# Designing a minibinder for a putative tRNA methyltransferase

The target is a putative tRNA (cytidine(34)-2'-O)-methyltransferase.

Target sequence: MALHVVLFQPEIPANTGNIARTCAATNTALHLIRPLGFSTDDKMLRRAGLDYWEFVNIHYYDSLDHFFQQNQNGDFYYITKFGKRYYTSYDFSDPSKEIFFIFGRETTGLPKELLAENEDRCLRIPMTENVRALNLSNTAAILVYEALRQQSFHGLS

Starting binder sequence: GLTEKELRDMRQDIAHNREIRQQFLEEAELAKEDGNDYYYEHFRNRAVEVHEELLEAVANGDFDFFY

In silico complex, binder last:
Amino acid sequence: MALHVVLFQPEIPANTGNIARTCAATNTALHLIRPLGFSTDDKMLRRAGLDYWEFVNIHYYDSLDHFFQQNQNGDFYYITKFGKRYYTSYDFSDPSKEIFFIFGRETTGLPKELLAENEDRCLRIPMTENVRALNLSNTAAILVYEALRQQSFHGLS
Amino acid sequence: GLTEKELRDMRQDIAHNREIRQQFLEEAELAKEDGNDYYYEHFRNRAVEVHEELLEAVANGDFDFFY
């Protein structure tokens, strides 16, 4: 069983770099859906995550449709402030599942139509009413480690 | 008038927008330090666009156009 982080059209290279570090540390696959708001060359990602890029199983896609076509058997969860269920509400412990956490653009999130079609799989991270949105890299780390917690951190020490 | 939920959503959208704008400005500064004029201008333009989108949404009463 593998965990997968999916970034839809990420815009800020530092966030993607920090997420790559989390993926490297946890053997999580990273999926990037174009267009990216930055180049993946050495210099742009160096400050946040270039050293870790080599250790991550990274996949690129030209669209959401391309992503779903390549990953038809996955269990998909959409991380959004509009989610009606907490991120802790689903069972991520089944070793036969390929679990994909899908995150949107830093600015505008995931397409509204995608979320409307998948309401039962939209998850939110609860926070106080006065808190600004969490940084994308923090949200990714929270989801990955909740799944790992449910898996008793198998393969990690 | 606006409900408490609508006011809270508006404040959260404003706060989120300001944070994202700042991240774009920071990326622009890094690109400038690297001599990458294309991405310096790219991230500066993104910072401006995000601010202008917020101003338009507030003027139109759109409380959930970001995220």

All structures here are computed models of binder and target together, and the outcomes drawn from them are predictions, not measurements.

## The binder's loops and helical face

Variant 1 introduces N36D, V58F and F66I, which together are expected to help. In the loop between the binder's helices, N36 has no lasting partner, whereas the acidic D36 forms a salt bridge with target R47, which gives up its bridge to binder E33. In the C-terminal tail, F66 only grazes the surface, but I66 rests against target T108 and R132 and hydrogen-bonds to the latter through its backbone. Binder position 58, in helix 2, makes no regular contact either way. This variant becomes the baseline.

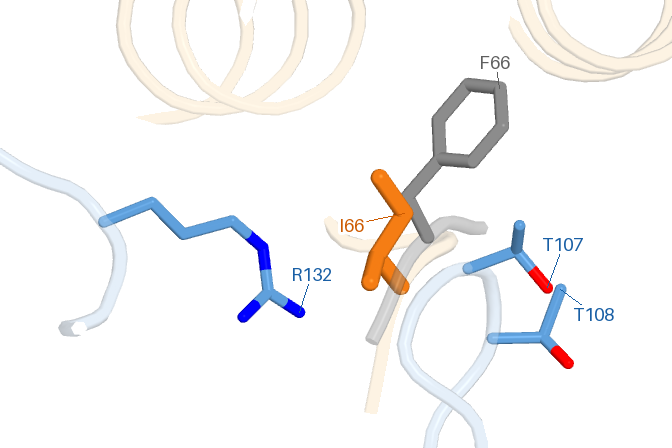
F66I beside target T107, T108 and R132, with the old side chain in gray, the new one in orange and target residues in blue. Throughout, dashed lines are the polar contacts of just the one model drawn; the description keeps to bonds found in a majority of the models.

Variant 2, with H16Q, Q23A and Y39H, is less likely to bind, by the model. In helix 1, Q16 loses the hydrogen bond to the backbone of target E106, and A23 has no amide to offer target N15. In helix 2, H39 preserves most of the tyrosine's contacts, including its bond to the backbone of target S39. The two missing hydrogen bonds are a plausible cause, and the baseline stands.

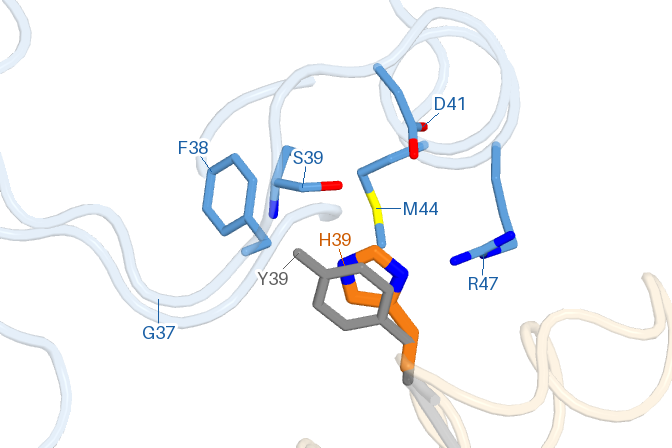
Y39H near target F38, S39 and M44.

Variant 3 pairs F24Y with D64P and is predicted to be harmless, though no improvement. In helix 1, F24 touches target E11, I12 and T107, while Y24 retains only I12. Binder V50 and I66 pick up T107, which may compensate. In the tail, P64 lies against target F82 as the aspartate does. Neither mutation is kept.

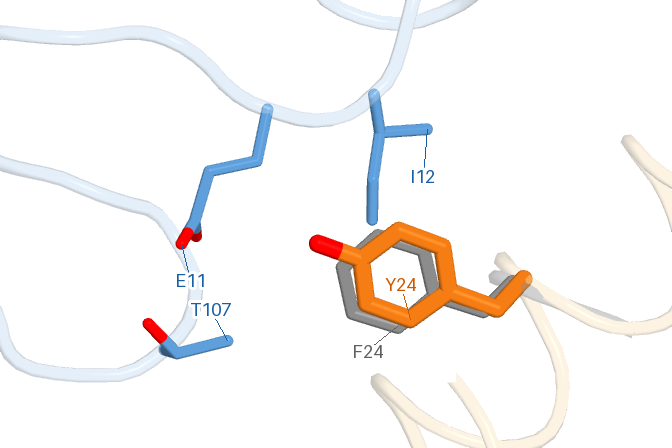
F24Y with target E11, I12 and T107.

The mutations of variant 4, Q12E, E19L and F43R, are expected to hurt badly. The model finds no reliable placement for this binder, so only the old contacts offer clues. Binder Q12 hydrogen-bonds to the backbone of target E129, binder E19 hardly reaches the target, and binder F43 covers target P13. Putting a charge against that nonpolar proline could be costly, as could losing glutamine's hydrogen-bond donor. The baseline is unchanged.

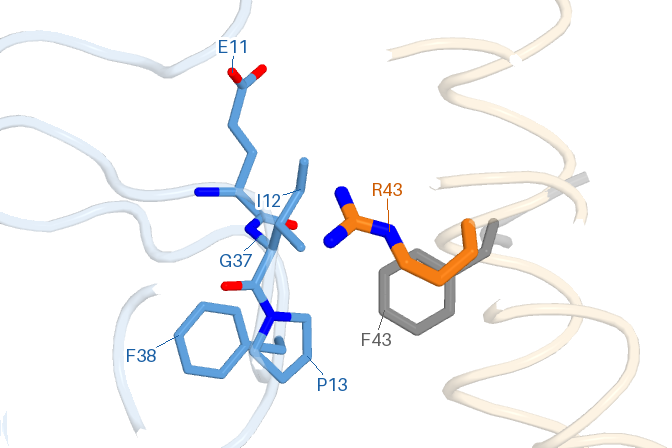
F43R, overlaid on the baseline pose, near target I12, P13 and F38.

Variant 5 carries I20L, Q23G and D36M and is predicted to be very harmful. L20 shifts from target I12 toward T107, and G23 abandons both target I12 and N15. Glycine also tends to destabilize a helix. M36 reaches target M44 but cannot keep the salt bridge to R47. With losses at several sites, no one mutation can be blamed, and all are dropped.

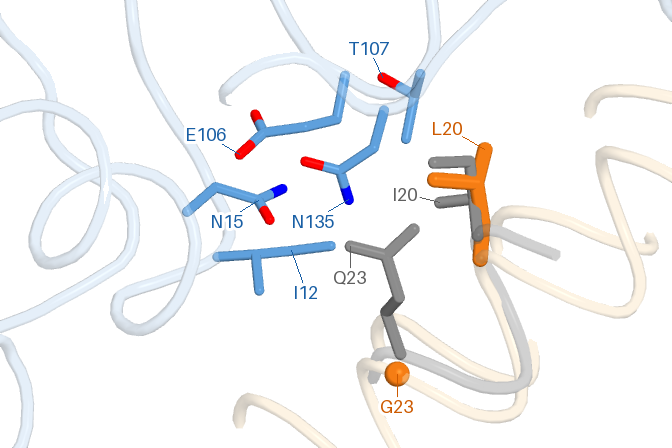
I20L and Q23G among target I12, N15, E106 and T107.

## The tail and the aromatic side chains

With I20V, F65Y and Y67N, variant 6 is more likely to bind, by the model. The terminal N67 keeps the tyrosine's contacts with target F82, T108, K112 and L115. It gives up a hydrogen bond to K112 but gains bonds to target T80 and the backbone of L110, suggesting that a compact polar residue suits this loop region. Y65 stays on target T108, and V20 exchanges target I12 for T107. L20 makes the same exchange in variant 5, so that shift alone explains neither result. This variant is the new baseline.

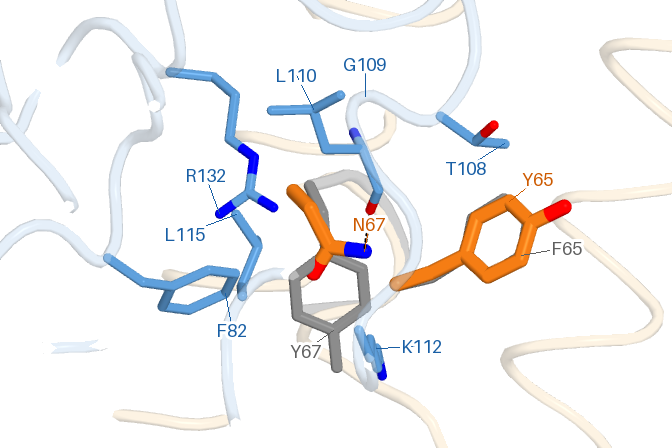
Y67N and F65Y beside target F82, T108, L110 and K112.

Variant 7 combines F24I, Y39I and the reversal N67Y, and is expected to hurt greatly. I24 holds target I12 but lacks the ring's reach to E11 and T107. I39 leaves target F38 and the S39 backbone, settling against K43, M44 and R47. Y67 loses the bond to target L110. Branched side chains appear to be poor substitutes for the two rings, and the baseline remains.

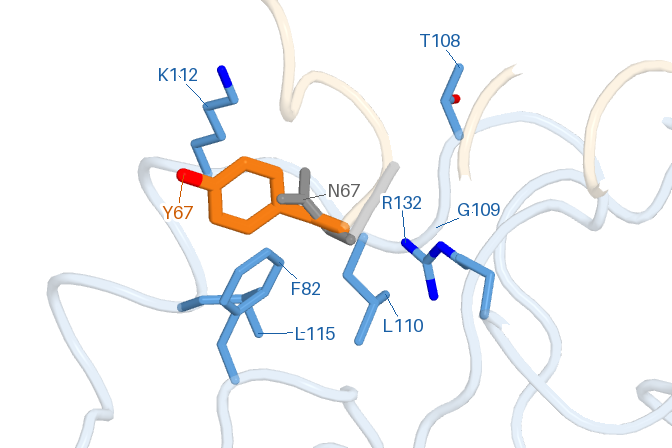
N67Y near target F82, T108, L110 and L115.

Variant 8, made of F24Y, A31M and Y65N, is far less likely to bind, by the model. Y24 again touches only target I12, while M31 in helix 1 gains target M44. N65 scarcely reaches target T108, where the tyrosine sits. Because F24Y is tolerated in variant 3, suspicion falls on the other two mutations, although the baseline has since changed. None is retained.

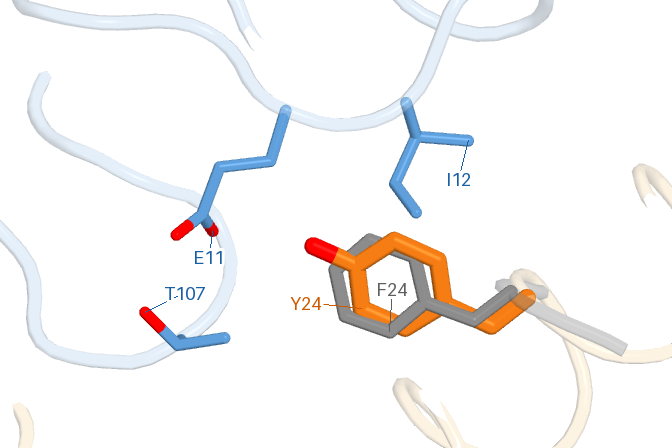
F24Y shown against target E11, I12 and T107.

## Helix 2 and the charged contacts

In variant 9, R8E and F43L are predicted to be strongly harmful. Binder R8, in helix 1, lies against target E129, whereas E8 brings a like charge and nearly loses contact. L43 fails to reach target P13, and its neighbours Y39 and H42 lose their hydrogen bonds to the target backbone at S39 and G37. The phenylalanine may therefore help seat this stretch of helix 2. The variant is set aside.

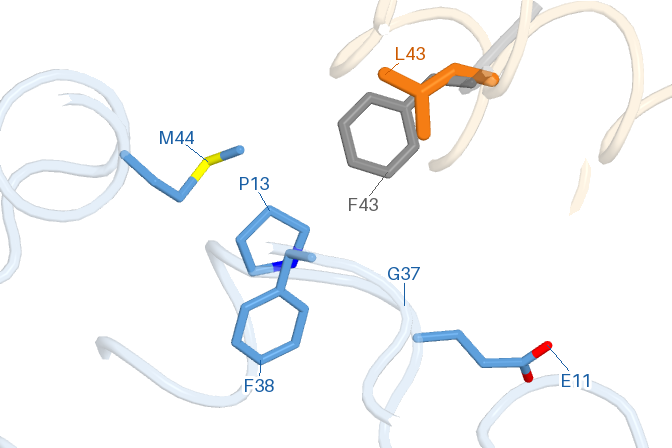
F43L beside target P13, G37 and F38.

Variant 10 brings Q12R, A31Q and D34G, which are expected to hurt. R12 forfeits the glutamine's hydrogen bonds to target K81 and the E129 backbone. G34 removes one salt bridge to target R47, and the bridge from binder D36 disappears as well. A new contact between Q31 and target M44 apparently cannot make up the difference, so the baseline holds.

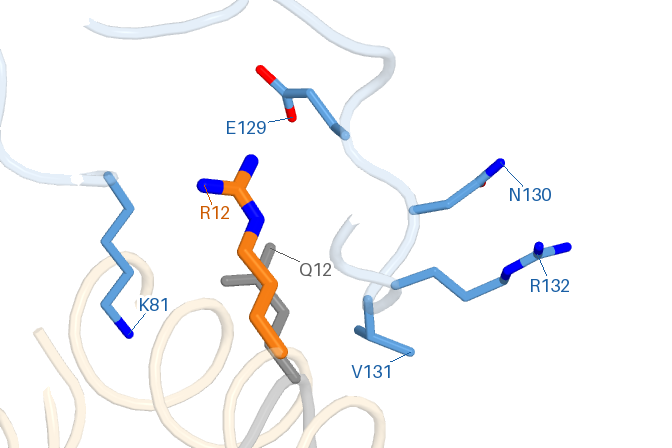
Q12R near target K81, E129, N130 and R132.

By the model, F43L, D62N and N67S leave variant 11 much less likely to bind. L43 again loses target P13, and the same two helix 2 hydrogen bonds vanish. In the tail, neutral N62 cannot sustain the aspartate's salt bridge with target K112. S67 preserves most of the asparagine's contacts, making it the least likely culprit. Nothing is carried forward.

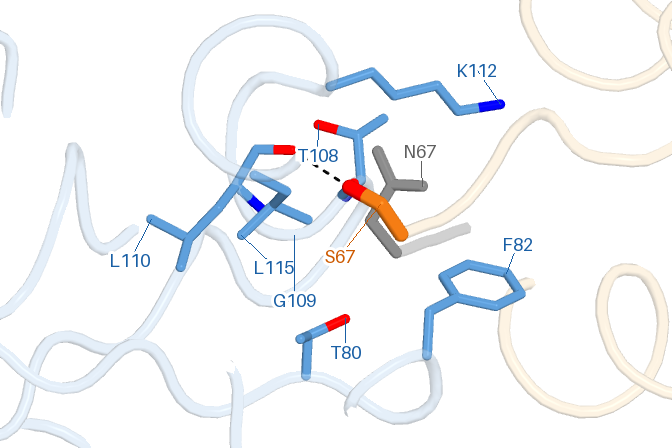
N67S among target T80, F82, T108 and L110.

Variant 12 joins D36N to F43L and is predicted to be very harmful. N36 loses the salt bridge to target R47, and L43 moves from target P13 to M44. Although F43L is never tested alone, three poor variants now share its loss of P13, which suggests that hydrophobicity without the ring's size and shape is insufficient. The baseline stays.

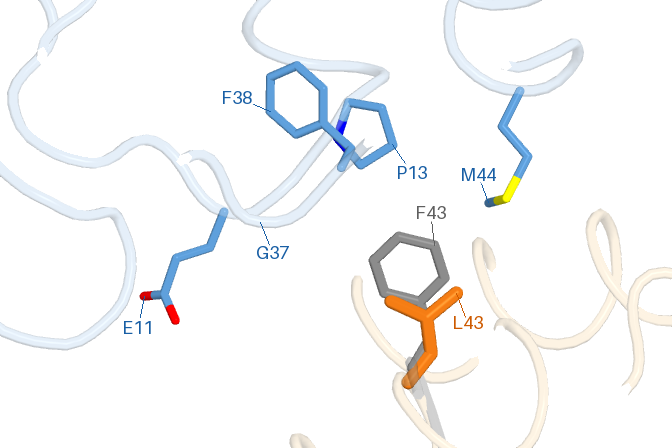
F43L with target P13, F38 and M44.

Variant 13, carrying L30F, Y39K and D64N, is expected to hurt. K39 gains a salt bridge with target D42 but surrenders the tyrosine's hold on F38, S39 and M44. F30, in helix 1, turns from target R47 to M44, and binder D36 also loses R47. N64 trades salt bridges with target K81 and R132 for a hydrogen bond from its backbone to target K112. The new contacts seem worth less than the old, and the variant is discarded.

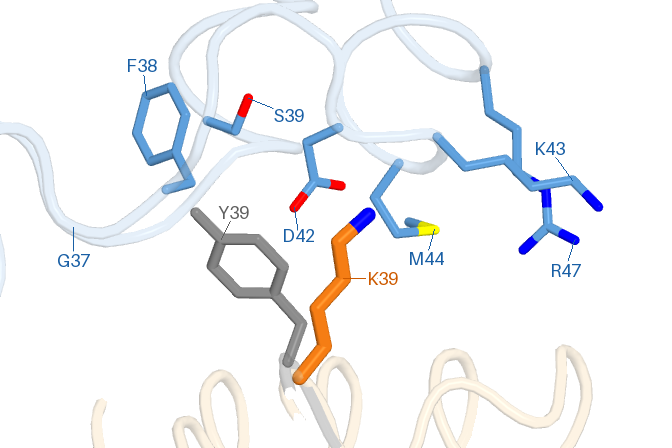
Y39K near target F38, S39, D42 and M44.

## Helix 1 and the surrounding contacts

V20Q and E27K, in variant 14, are predicted to be severely harmful. No dependable complex emerges. In the baseline, V20 touches target E106 and T107, while E27 lies across target I12 and P13 and hydrogen-bonds to the A14 backbone. Lysine cannot accept a hydrogen bond as glutamate does, which may be the problem, though the longer, polar Q20 could contribute. Neither is kept.

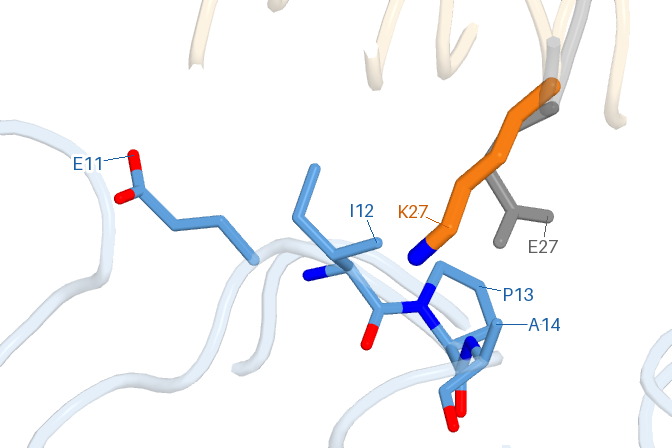
E27K, overlaid on the baseline pose, beside target I12, P13 and A14.

Variant 15 has F24P and E27L and is far less likely to bind, by the model. Its position on the target is too uncertain to assign contacts. Proline removes the ring spanning target E11, I12 and T107 and probably distorts helix 1, while leucine's side chain cannot hydrogen-bond to target A14. The baseline is retained.

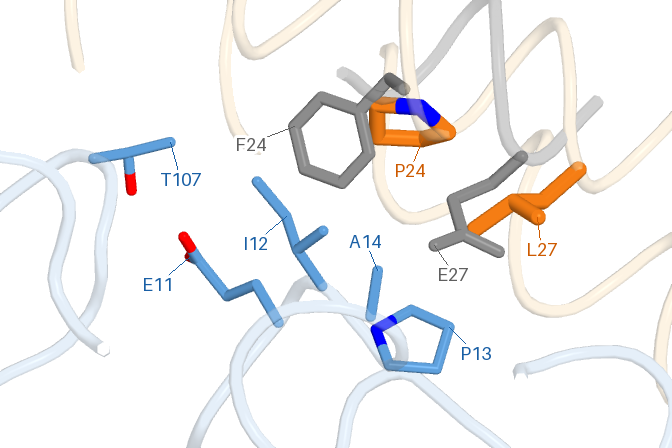
E27L and F24P with target E11, I12, P13, A14 and T107.

Variant 16 introduces H16Y and E26D and is predicted to be helpful. Y16 maintains the hydrogen bond to the backbone of target E106, which Q16 loses in variant 2, and its ring lies on target A133 instead of R132. Binder R8 also gains a salt bridge with target E129 and the backbone of binder I66 bonds to target K81, while a few packing contacts lapse. Binder position 26 has no lasting target contact before or after, so H16Y is the likelier contributor, though it is not isolated. Both mutations enter the baseline.

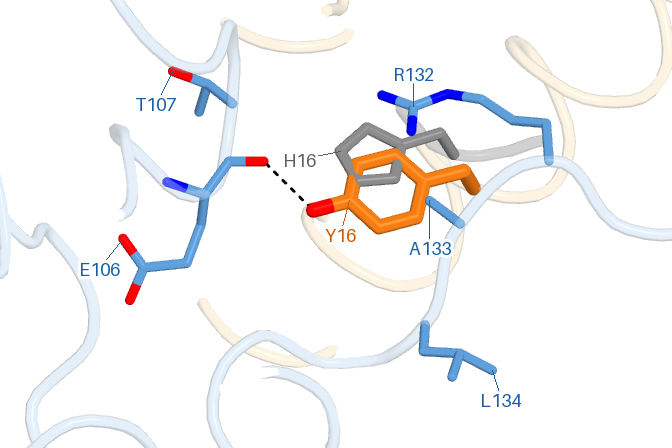
H16Y beside target E106, R132 and A133.

The R8T and Y65Q of variant 17 are expected to hurt. Short, neutral T8 loses the salt bridge to target E129, and the bridge between binder D13 and target K81 also goes. Q65 no longer rests on target T108, echoing N65 in variant 8. A new hydrogen bond from binder Q23 to target N135 does not appear to compensate, and the baseline stands.

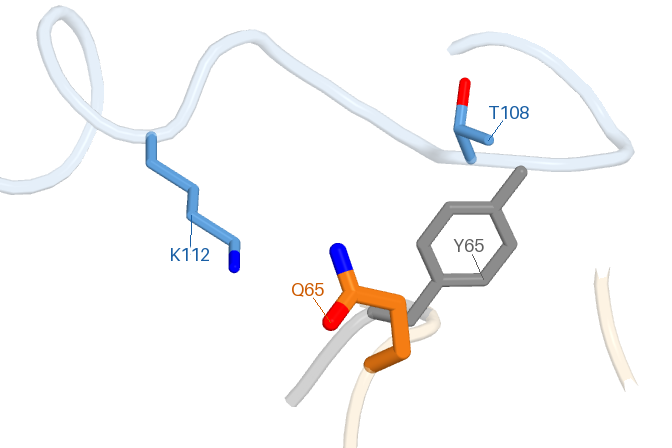
Y65Q near target T108 and K112.

Variant 18 combines F43L, R46L and N67D and is predicted to be highly harmful. The model cannot settle on a bound arrangement. Helix 2 gives up both the ring on target P13 and the arginine that pairs with target E11. D67 also lacks the amide that probably donates hydrogen bonds to the target backbone at T108 and L110. Any of these could matter, and all are rejected.

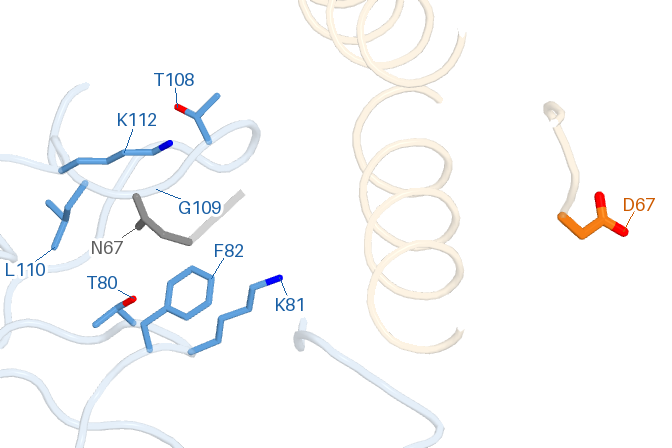
N67D, overlaid on the baseline pose, among target T80, F82, T108 and L110.

## The whole interface

The best design is variant 16, which by the model is far more likely to bind than the starting binder. It carries H16Y, I20V, E26D, N36D, V58F, F65Y, F66I and Y67N.

Final binder sequence: GLTEKELRDMRQDIAYNREVRQQFLDEAELAKEDGDDYYYEHFRNRAVEVHEELLEAFANGDFDYIN

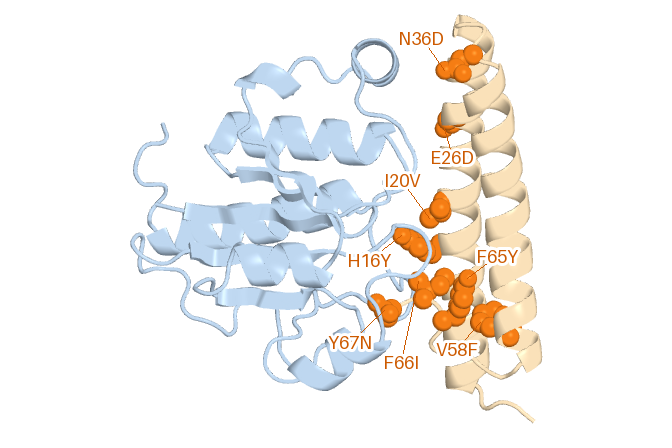
The final complex, with the target in pale blue, the binder in pale orange and side chains that differ from the start as orange spheres.

Since mutations always come in groups, preferences at single positions are inferences. Around target residues 11 to 15, the predictions favor binder rings at 24 and 43, hydrogen-bonding Q23 and E27, and a positive R46 opposite target E11. They also favor tyrosines at binder positions 16 and 39, each combining packing with a bond to the target backbone, along with glutamine at 12 and a small nonpolar side chain at 20.

Elsewhere, the predictions favor complementary charges: binder D34 and D36 for target R47, binder D13 for target K81 and R132, binder D62 for target K112, and binder R8 for target E129. The tail fares best with an aromatic residue at 65, isoleucine at 66 and a compact, neutral hydrogen-bond donor at 67.

The changes to avoid, as predicted, are replacing the binder's rings at 24, 39, 43 or 65 with nonaromatic side chains, removing the acid at 27, breaking the charge pairs, and putting glycine or proline into helix 1.